# Side-chain swaps in a minibinder against a Helicobacter mobilization protein

The target is a mobilization protein from Helicobacter, or possibly one domain of it.

Target sequence: MGNKSSLNFKPTKLNIQPYHNDRSIKPYYVLKSGGLGVECNRSGQEALALRDSIVSKATQDYKKHVGQSFQAKSYLWSAVVNIKPDTTMQDLERLATHFNTKYGFQCYQIAIHRDEGHIDDEGKEQINQHAHLEFVTLDSVTGKTDTKDAR

Starting minibinder sequence: GQEEMDRAFEGLDAGALDVRRQIDEGFAEPDPEAFRRLRRDFRRLKAAFEEVEAEIDDYPENQNLFELMRDFMNDLSYNIDRLEEEMRRQ

All structures and binding effects described here are computed, not measured.

Mutant 1. The model says that swapping L to Y at position 17 weakens the interface. In the baseline, the best design so far, this leucine on the binder's first helix rests against target N15, I16 and Y19. The tyrosine mutant cannot be placed reliably, so its contacts are unknown, but the larger ring may fit poorly where the leucine sat.

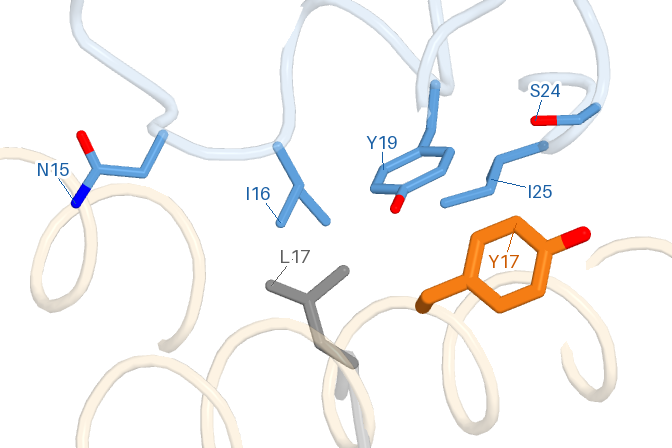
L to Y at position 17, with the old side chain in gray, the new one in orange and target residues, including N15, I16 and Y19, in blue. Each close-up shows one of several predicted models, with close polar atoms joined by dashes; some don't hold up in repeat predictions, and the text doesn't count them.

Mutant 2. With D to G at position 13, the binder is predicted to hold the target less tightly. This first-helix aspartate lies against target L14 and N15, and hydrogen-bonds to N15 and to the backbone of N15 and I16. The mutant's pose is uncertain, but glycine has no side chain to make those bonds and may also loosen the helix.

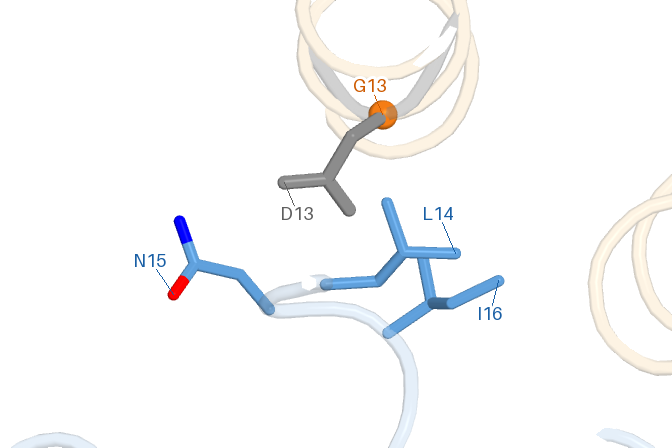
D to G at position 13, overlaid on the baseline pose beside target L14, N15 and I16.

Mutant 3. Calculations indicate that combining F to D at position 9, R to G at 20, L to F at 65 and D to L at 75 disfavors complex formation. On the binder's first helix, F9 touches target L14, while R20 meets target Y19 and hydrogen-bonds to S24. On its third, L65 touches target K13 and L14, and D75 meets target I25. No dependable structure emerges, and the loss cannot be assigned to one swap.

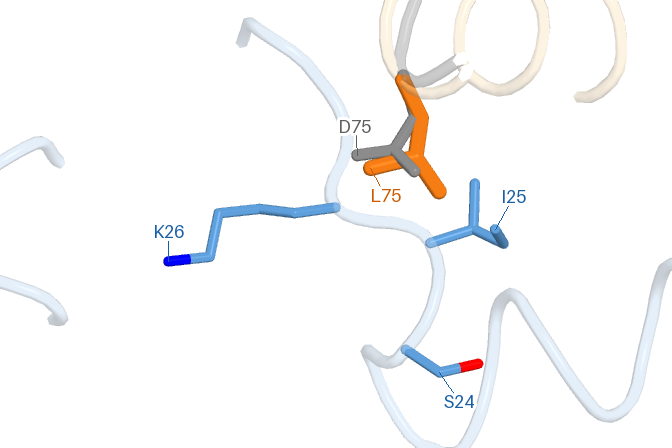
D to L at position 75, overlaid on the baseline pose beside target S24, I25 and K26.

Mutant 4. The computed verdict on M to L at position 69 is essentially unchanged binding. The third-helix methionine sits against target L14 and I16, whereas leucine only grazes I16. Binder F9 loses target L14, but binder E67 and F72 pick up target Y28 and H20, respectively. These gains may offset the losses, and the baseline keeps its methionine.

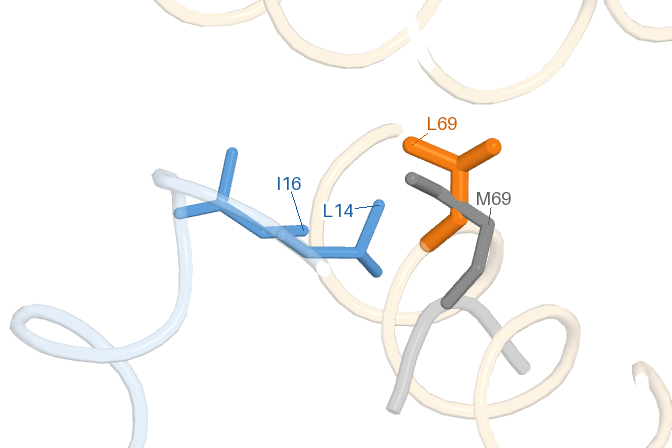
M to L at position 69, with target L14 and I16.

Mutant 5. Introducing L to V at positions 65 and 68, M to E at 69 and D to L at 71 is expected to lower binding. All four sit on the third helix, where the original residues together cover target K13, L14, I16, H20 and P27. The valines shorten two side chains, and glutamate may bring a charge next to the target's nonpolar L14 and I16. Either could hurt, but the model offers no trustworthy pose to check.

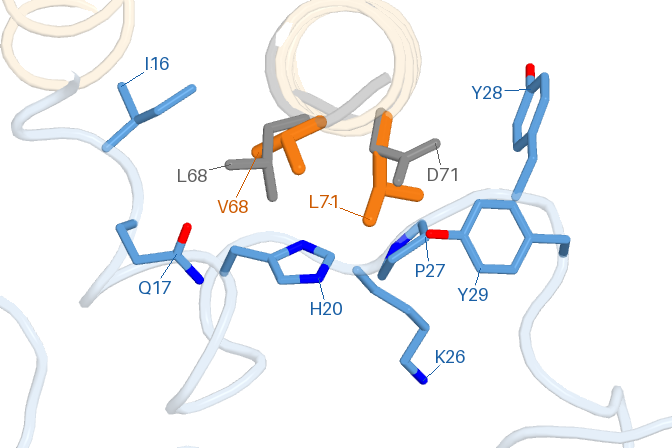
D to L at position 71 and L to V at 68, overlaid on the baseline pose near target H20, P27 and Y28.

Mutant 6. The model says that D to L at position 13, D to W at 71, F to L at 72 and N to Y at 74 together weaken the interface. In the baseline, binder D71 touches target P27, binder F72 spans target I16, Y19 and I25, and binder N74 has no steady partner. The new contacts are unresolved. Losing the hydrogen bonds of binder D13 is a plausible cause, given mutant 2, though the other swaps may contribute.

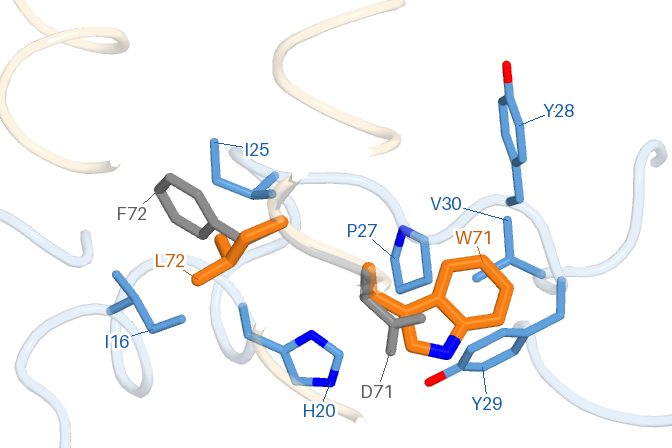
D to W at position 71 and F to L at 72, overlaid on the baseline pose near target I16, H20, I25 and P27.

Mutant 7. With D to W at position 71 alone, the modelled binder appears to bind less tightly. This isolates one swap from the previous mutant. The small aspartate leans on target P27, and the much bulkier tryptophan may be hard to accommodate there, although the model cannot settle where it goes.

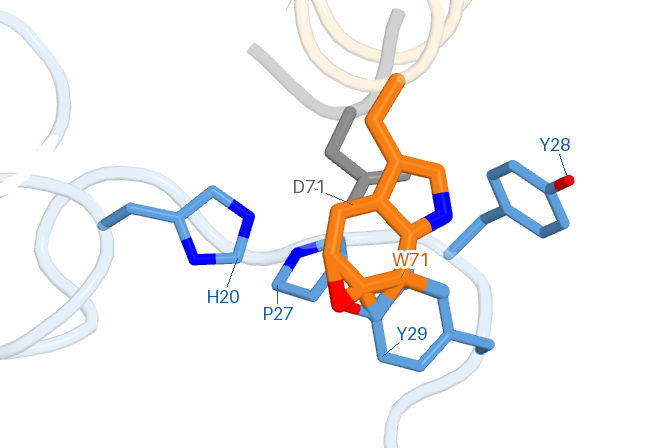
D to W at position 71, with target H20, P27, Y28 and Y29.

Mutant 8. Calculations indicate that F to N at position 72 is roughly neutral toward complex formation. Of the phenylalanine's target partners, I16, Y19 and I25, asparagine keeps only I16, but it adds a hydrogen bond to Q17. The binder shifts, so that its N64 reaches target K10 and the P11 backbone and its L65 reaches target T12, while its F9, L68 and M69 each lose a contact. One set of interactions seems to stand in for another, and the baseline retains F72.

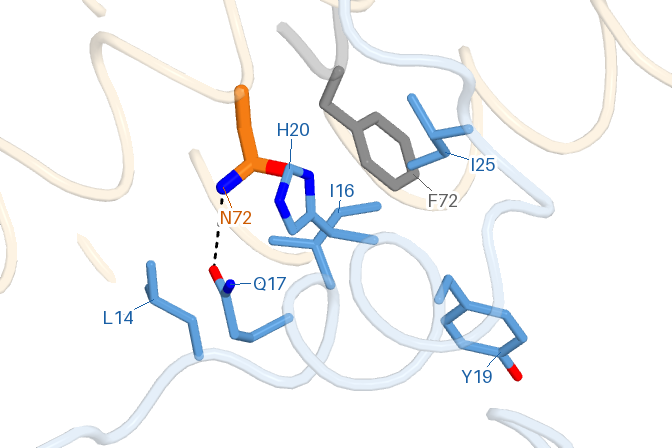
F to N at position 72, with target I16, Q17, Y19 and I25.

Mutant 9. The predicted verdict on L to A at position 68 is reduced binding. This leucine extends from the third helix to target H20. The mutant has no reliable pose, but alanine's single methyl group is probably too short to fill the same space.

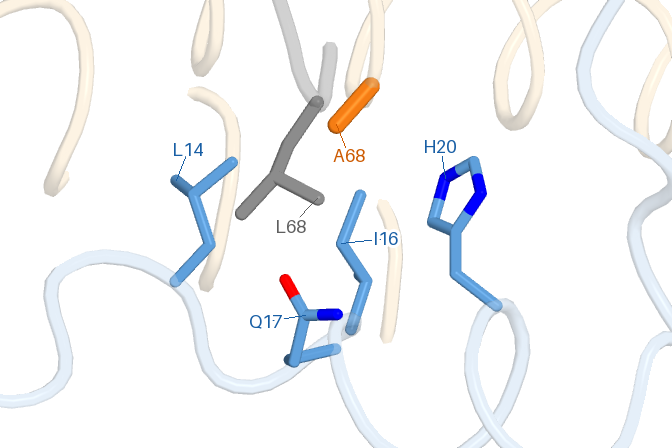
L to A at position 68, with target L14, I16, Q17 and H20.

Mutant 10. Introducing D to I at position 13, L to R at 17, F to R at 72 and D to F at 75 is predicted to lower binding. Isoleucine cannot make the side-chain hydrogen bonds of binder D13, and phenylalanine adds bulk where binder D75 meets target I25. Both arginines replace nonpolar residues that cover target I16 and Y19, where burying a charge could be costly. With the new geometry uncertain, these effects cannot be separated.

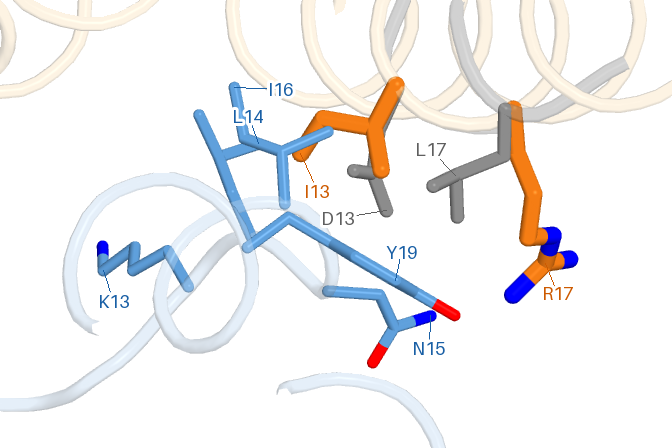
L to R at position 17 and D to I at 13, overlaid on the baseline pose near target L14, N15, I16 and Y19.

Mutant 11. The model says that L to D at position 65 greatly strengthens the interface. Leucine simply rests against target K13 and L14, whereas aspartate touches T12 and L14 and hydrogen-bonds to T12 and the K13 backbone. The pose shifts, and salt bridges form from binder D6 to target K13 and from binder E61 to target K73. Binder D75 moves from target I25 to P27, and binder L68 leaves target H20. An acidic side chain seems well suited to this lysine-bearing target loop. The mutant becomes the baseline.

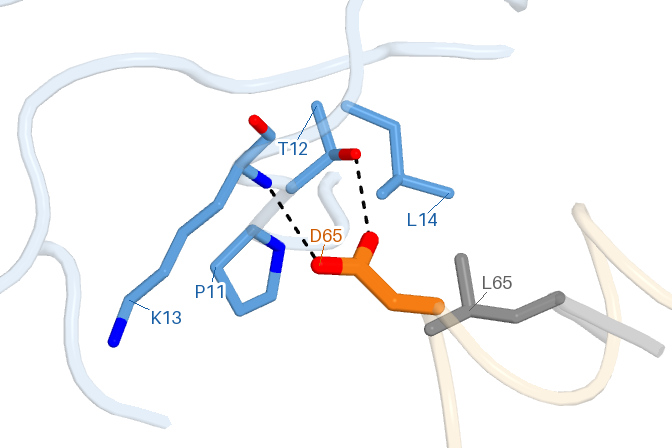
L to D at position 65, with target P11, T12, K13 and L14.

Mutant 12. With D to V at position 24, the binder is predicted to bind more tightly. The first-helix aspartate only brushes target S24, and valine only brushes S24 and I25, so direct contacts explain little. Elsewhere, binder R20 gains a hydrogen bond to target S24, as it had in the starting design, and binder D75 gains one to the backbone of target Y28. Removing a charge near target I25 may help the surfaces settle together. The valine is carried forward.

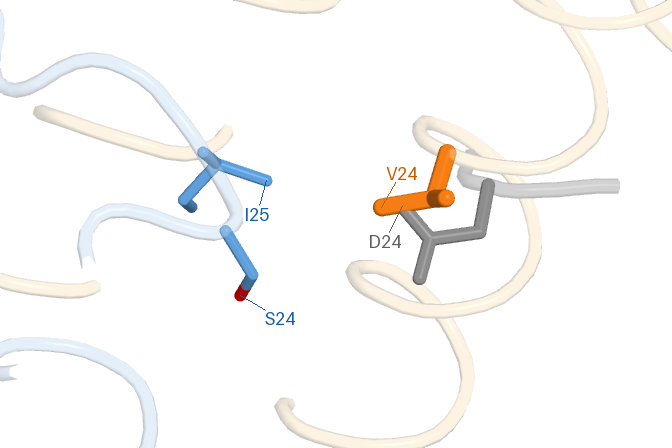
D to V at position 24, with target S24 and I25.

Mutant 13. Calculations indicate that D to H at position 13, L to M at 17, D to A at 65 and L to Y at 68 together strongly disfavor complex formation. In the baseline, binder L17 covers target N15, I16 and Y19, binder L68 makes only glancing contacts, and the two aspartates hydrogen-bond along the target from T12 to I16. Losing both carboxylates is a likely cause, though no credible pose is available to support it.

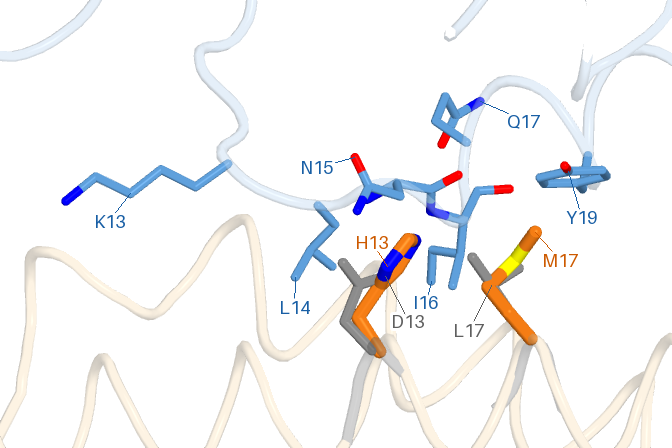
D to H at position 13 and L to M at 17, overlaid on the baseline pose near target L14, N15, I16 and Y19.

Mutant 14. The modelled verdict on D to W at position 13 is sharply reduced binding. Tryptophan finds contacts with target I16, Y19 and L48, but gives up the aspartate's hydrogen bonds to N15 and I16. Binder L17 also loses target N15 and I16, and binder M69 loses target L14. New polar links from binder E61, N64 and D65 do not make up the difference. Since glycine also fares poorly here, the aspartate's bonding probably matters more than size.

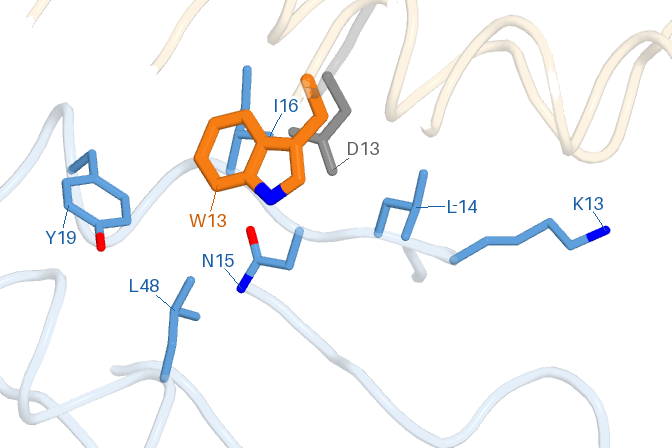
D to W at position 13, with target N15, I16, Y19 and L48.

Mutant 15. Introducing D to E at position 65 is expected to leave binding about the same. The longer glutamate lies against target K13 and L14 without the aspartate's hydrogen bonds. Binder L68 gains contacts with target L14, I16 and Q17, while binder M69 loses L14. The retained negative charge, perhaps helped by this repacking, may matter more than those particular bonds. Aspartate stays in the baseline.

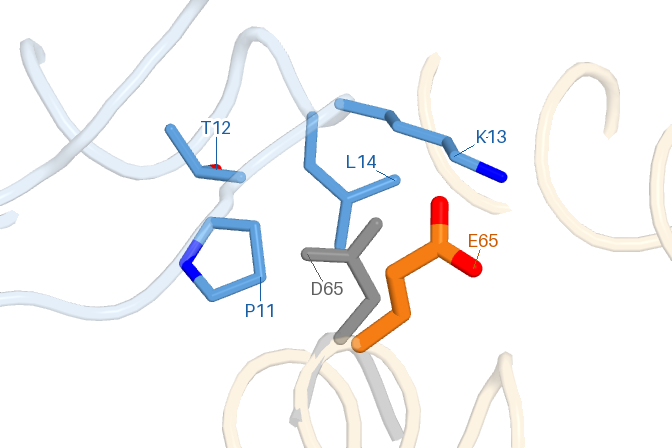
D to E at position 65, with target P11, T12, K13 and L14.

Mutant 16. The model says that R to L at position 82 leaves the interface about as strong as before. This third-helix arginine touches target K26, bringing two positive charges close, while leucine hardly reaches it. Relief of repulsion and loss of contact may cancel, and the swap is not kept.

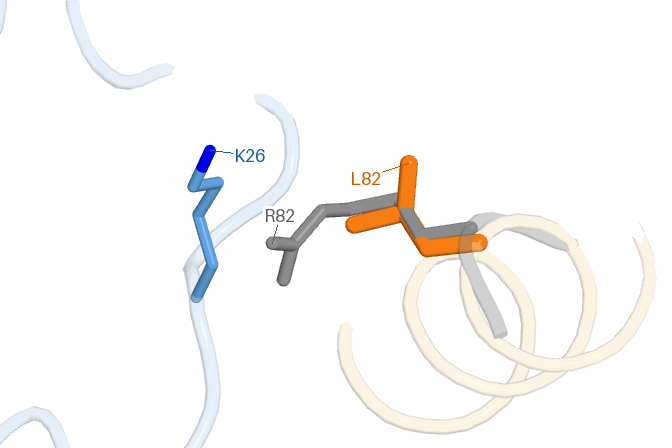
R to L at position 82, with target K26.

Mutant 17. With D to T at position 65, the binder is computed to bind less tightly. Threonine still touches target L14 but makes neither hydrogen bond to T12 or the K13 backbone, and binder R82 loses its packing against target K26. Glutamate lacks those bonds too and is tolerated, which points to the missing charge as the likelier problem. The baseline stands.

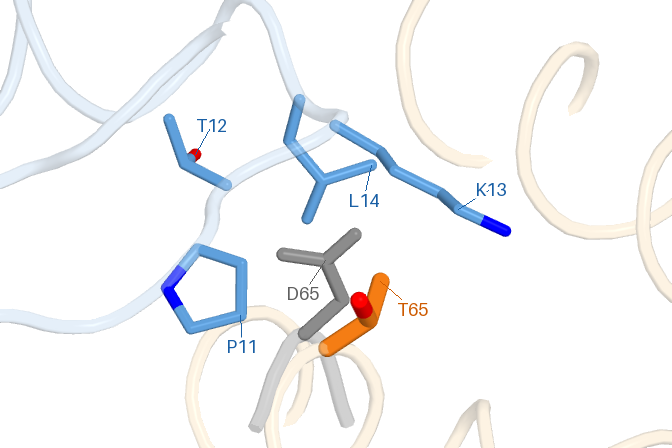
D to T at position 65, with target P11, T12, K13 and L14.

Mutant 18. Calculations indicate that R to M at position 20, N to D at 64, L to F at 68 and D to S at 75 together favor complex formation. Methionine gives up the arginine's hydrogen bond but lies along target Y19, S24 and I25. Aspartate settles against the oppositely charged target K10, which asparagine only skimmed. Phenylalanine replaces the leucine's faint contacts with packing against target L14, I16, Q17 and H20. Serine preserves the contact with target P27 and the bond to the Y28 backbone. Binder L17 and R82 lose packing against target N15 and K26, respectively. Fuller packing overall may explain the gain, but no single swap can be credited, and all four are kept.

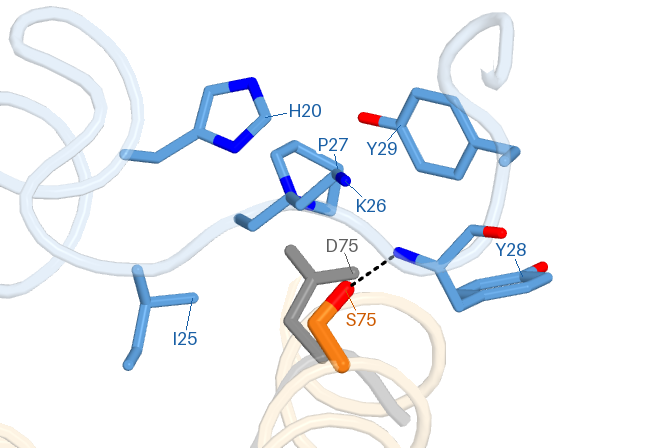
D to S at position 75, with target I25, K26, P27 and Y28.

Mutant 18 is the best design overall and is predicted to bind far better than the start. It carries R to M at position 20, D to V at 24, N to D at 64, L to D at 65, L to F at 68 and D to S at 75.

Final sequence: GQEEMDRAFEGLDAGALDVMRQIVEGFAEPDPEAFRRLRRDFRRLKAAFEEVEAEIDDYPENQDDFEFMRDFMNSLSYNIDRLEEEMRRQ

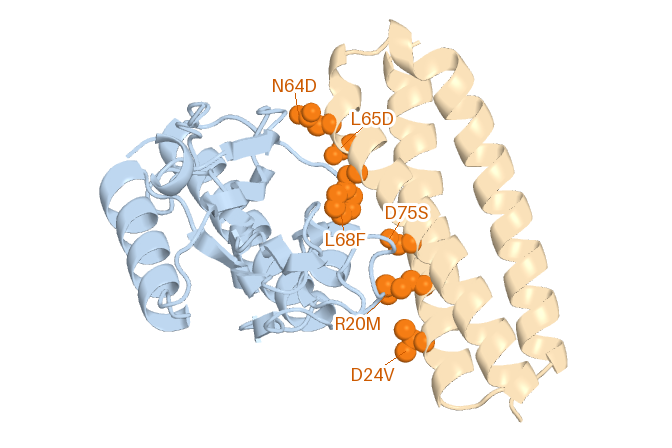
The whole final complex, with the target in pale blue, the binder in pale orange and side chains that differ from the start as orange spheres.

For this target, the predictions favor two acidic anchors facing its T12 to I16 stretch. Binder position 13 does best with aspartate, which hydrogen-bonds to the target backbone, and position 65 with aspartate or glutamate. Alongside them, nonpolar binder residues cover target L14, I16, Y19, H20 and I25: leucine at 17, methionine at 20 and 69, and phenylalanine at 68 and 72. Positions 69 and 72 show some latitude, accepting leucine and asparagine, respectively, in the starting design. Valine is preferred to aspartate at 24, while the support for binder M20, D64, F68 and S75 applies only to the group.

The predictions argue against glycine or tryptophan at 13, uncharged leucine or threonine at 65, and trimming 68 to alanine. They also discourage adding large rings indiscriminately, since tyrosine at 17 and tryptophan at 71 each lower computed binding on their own.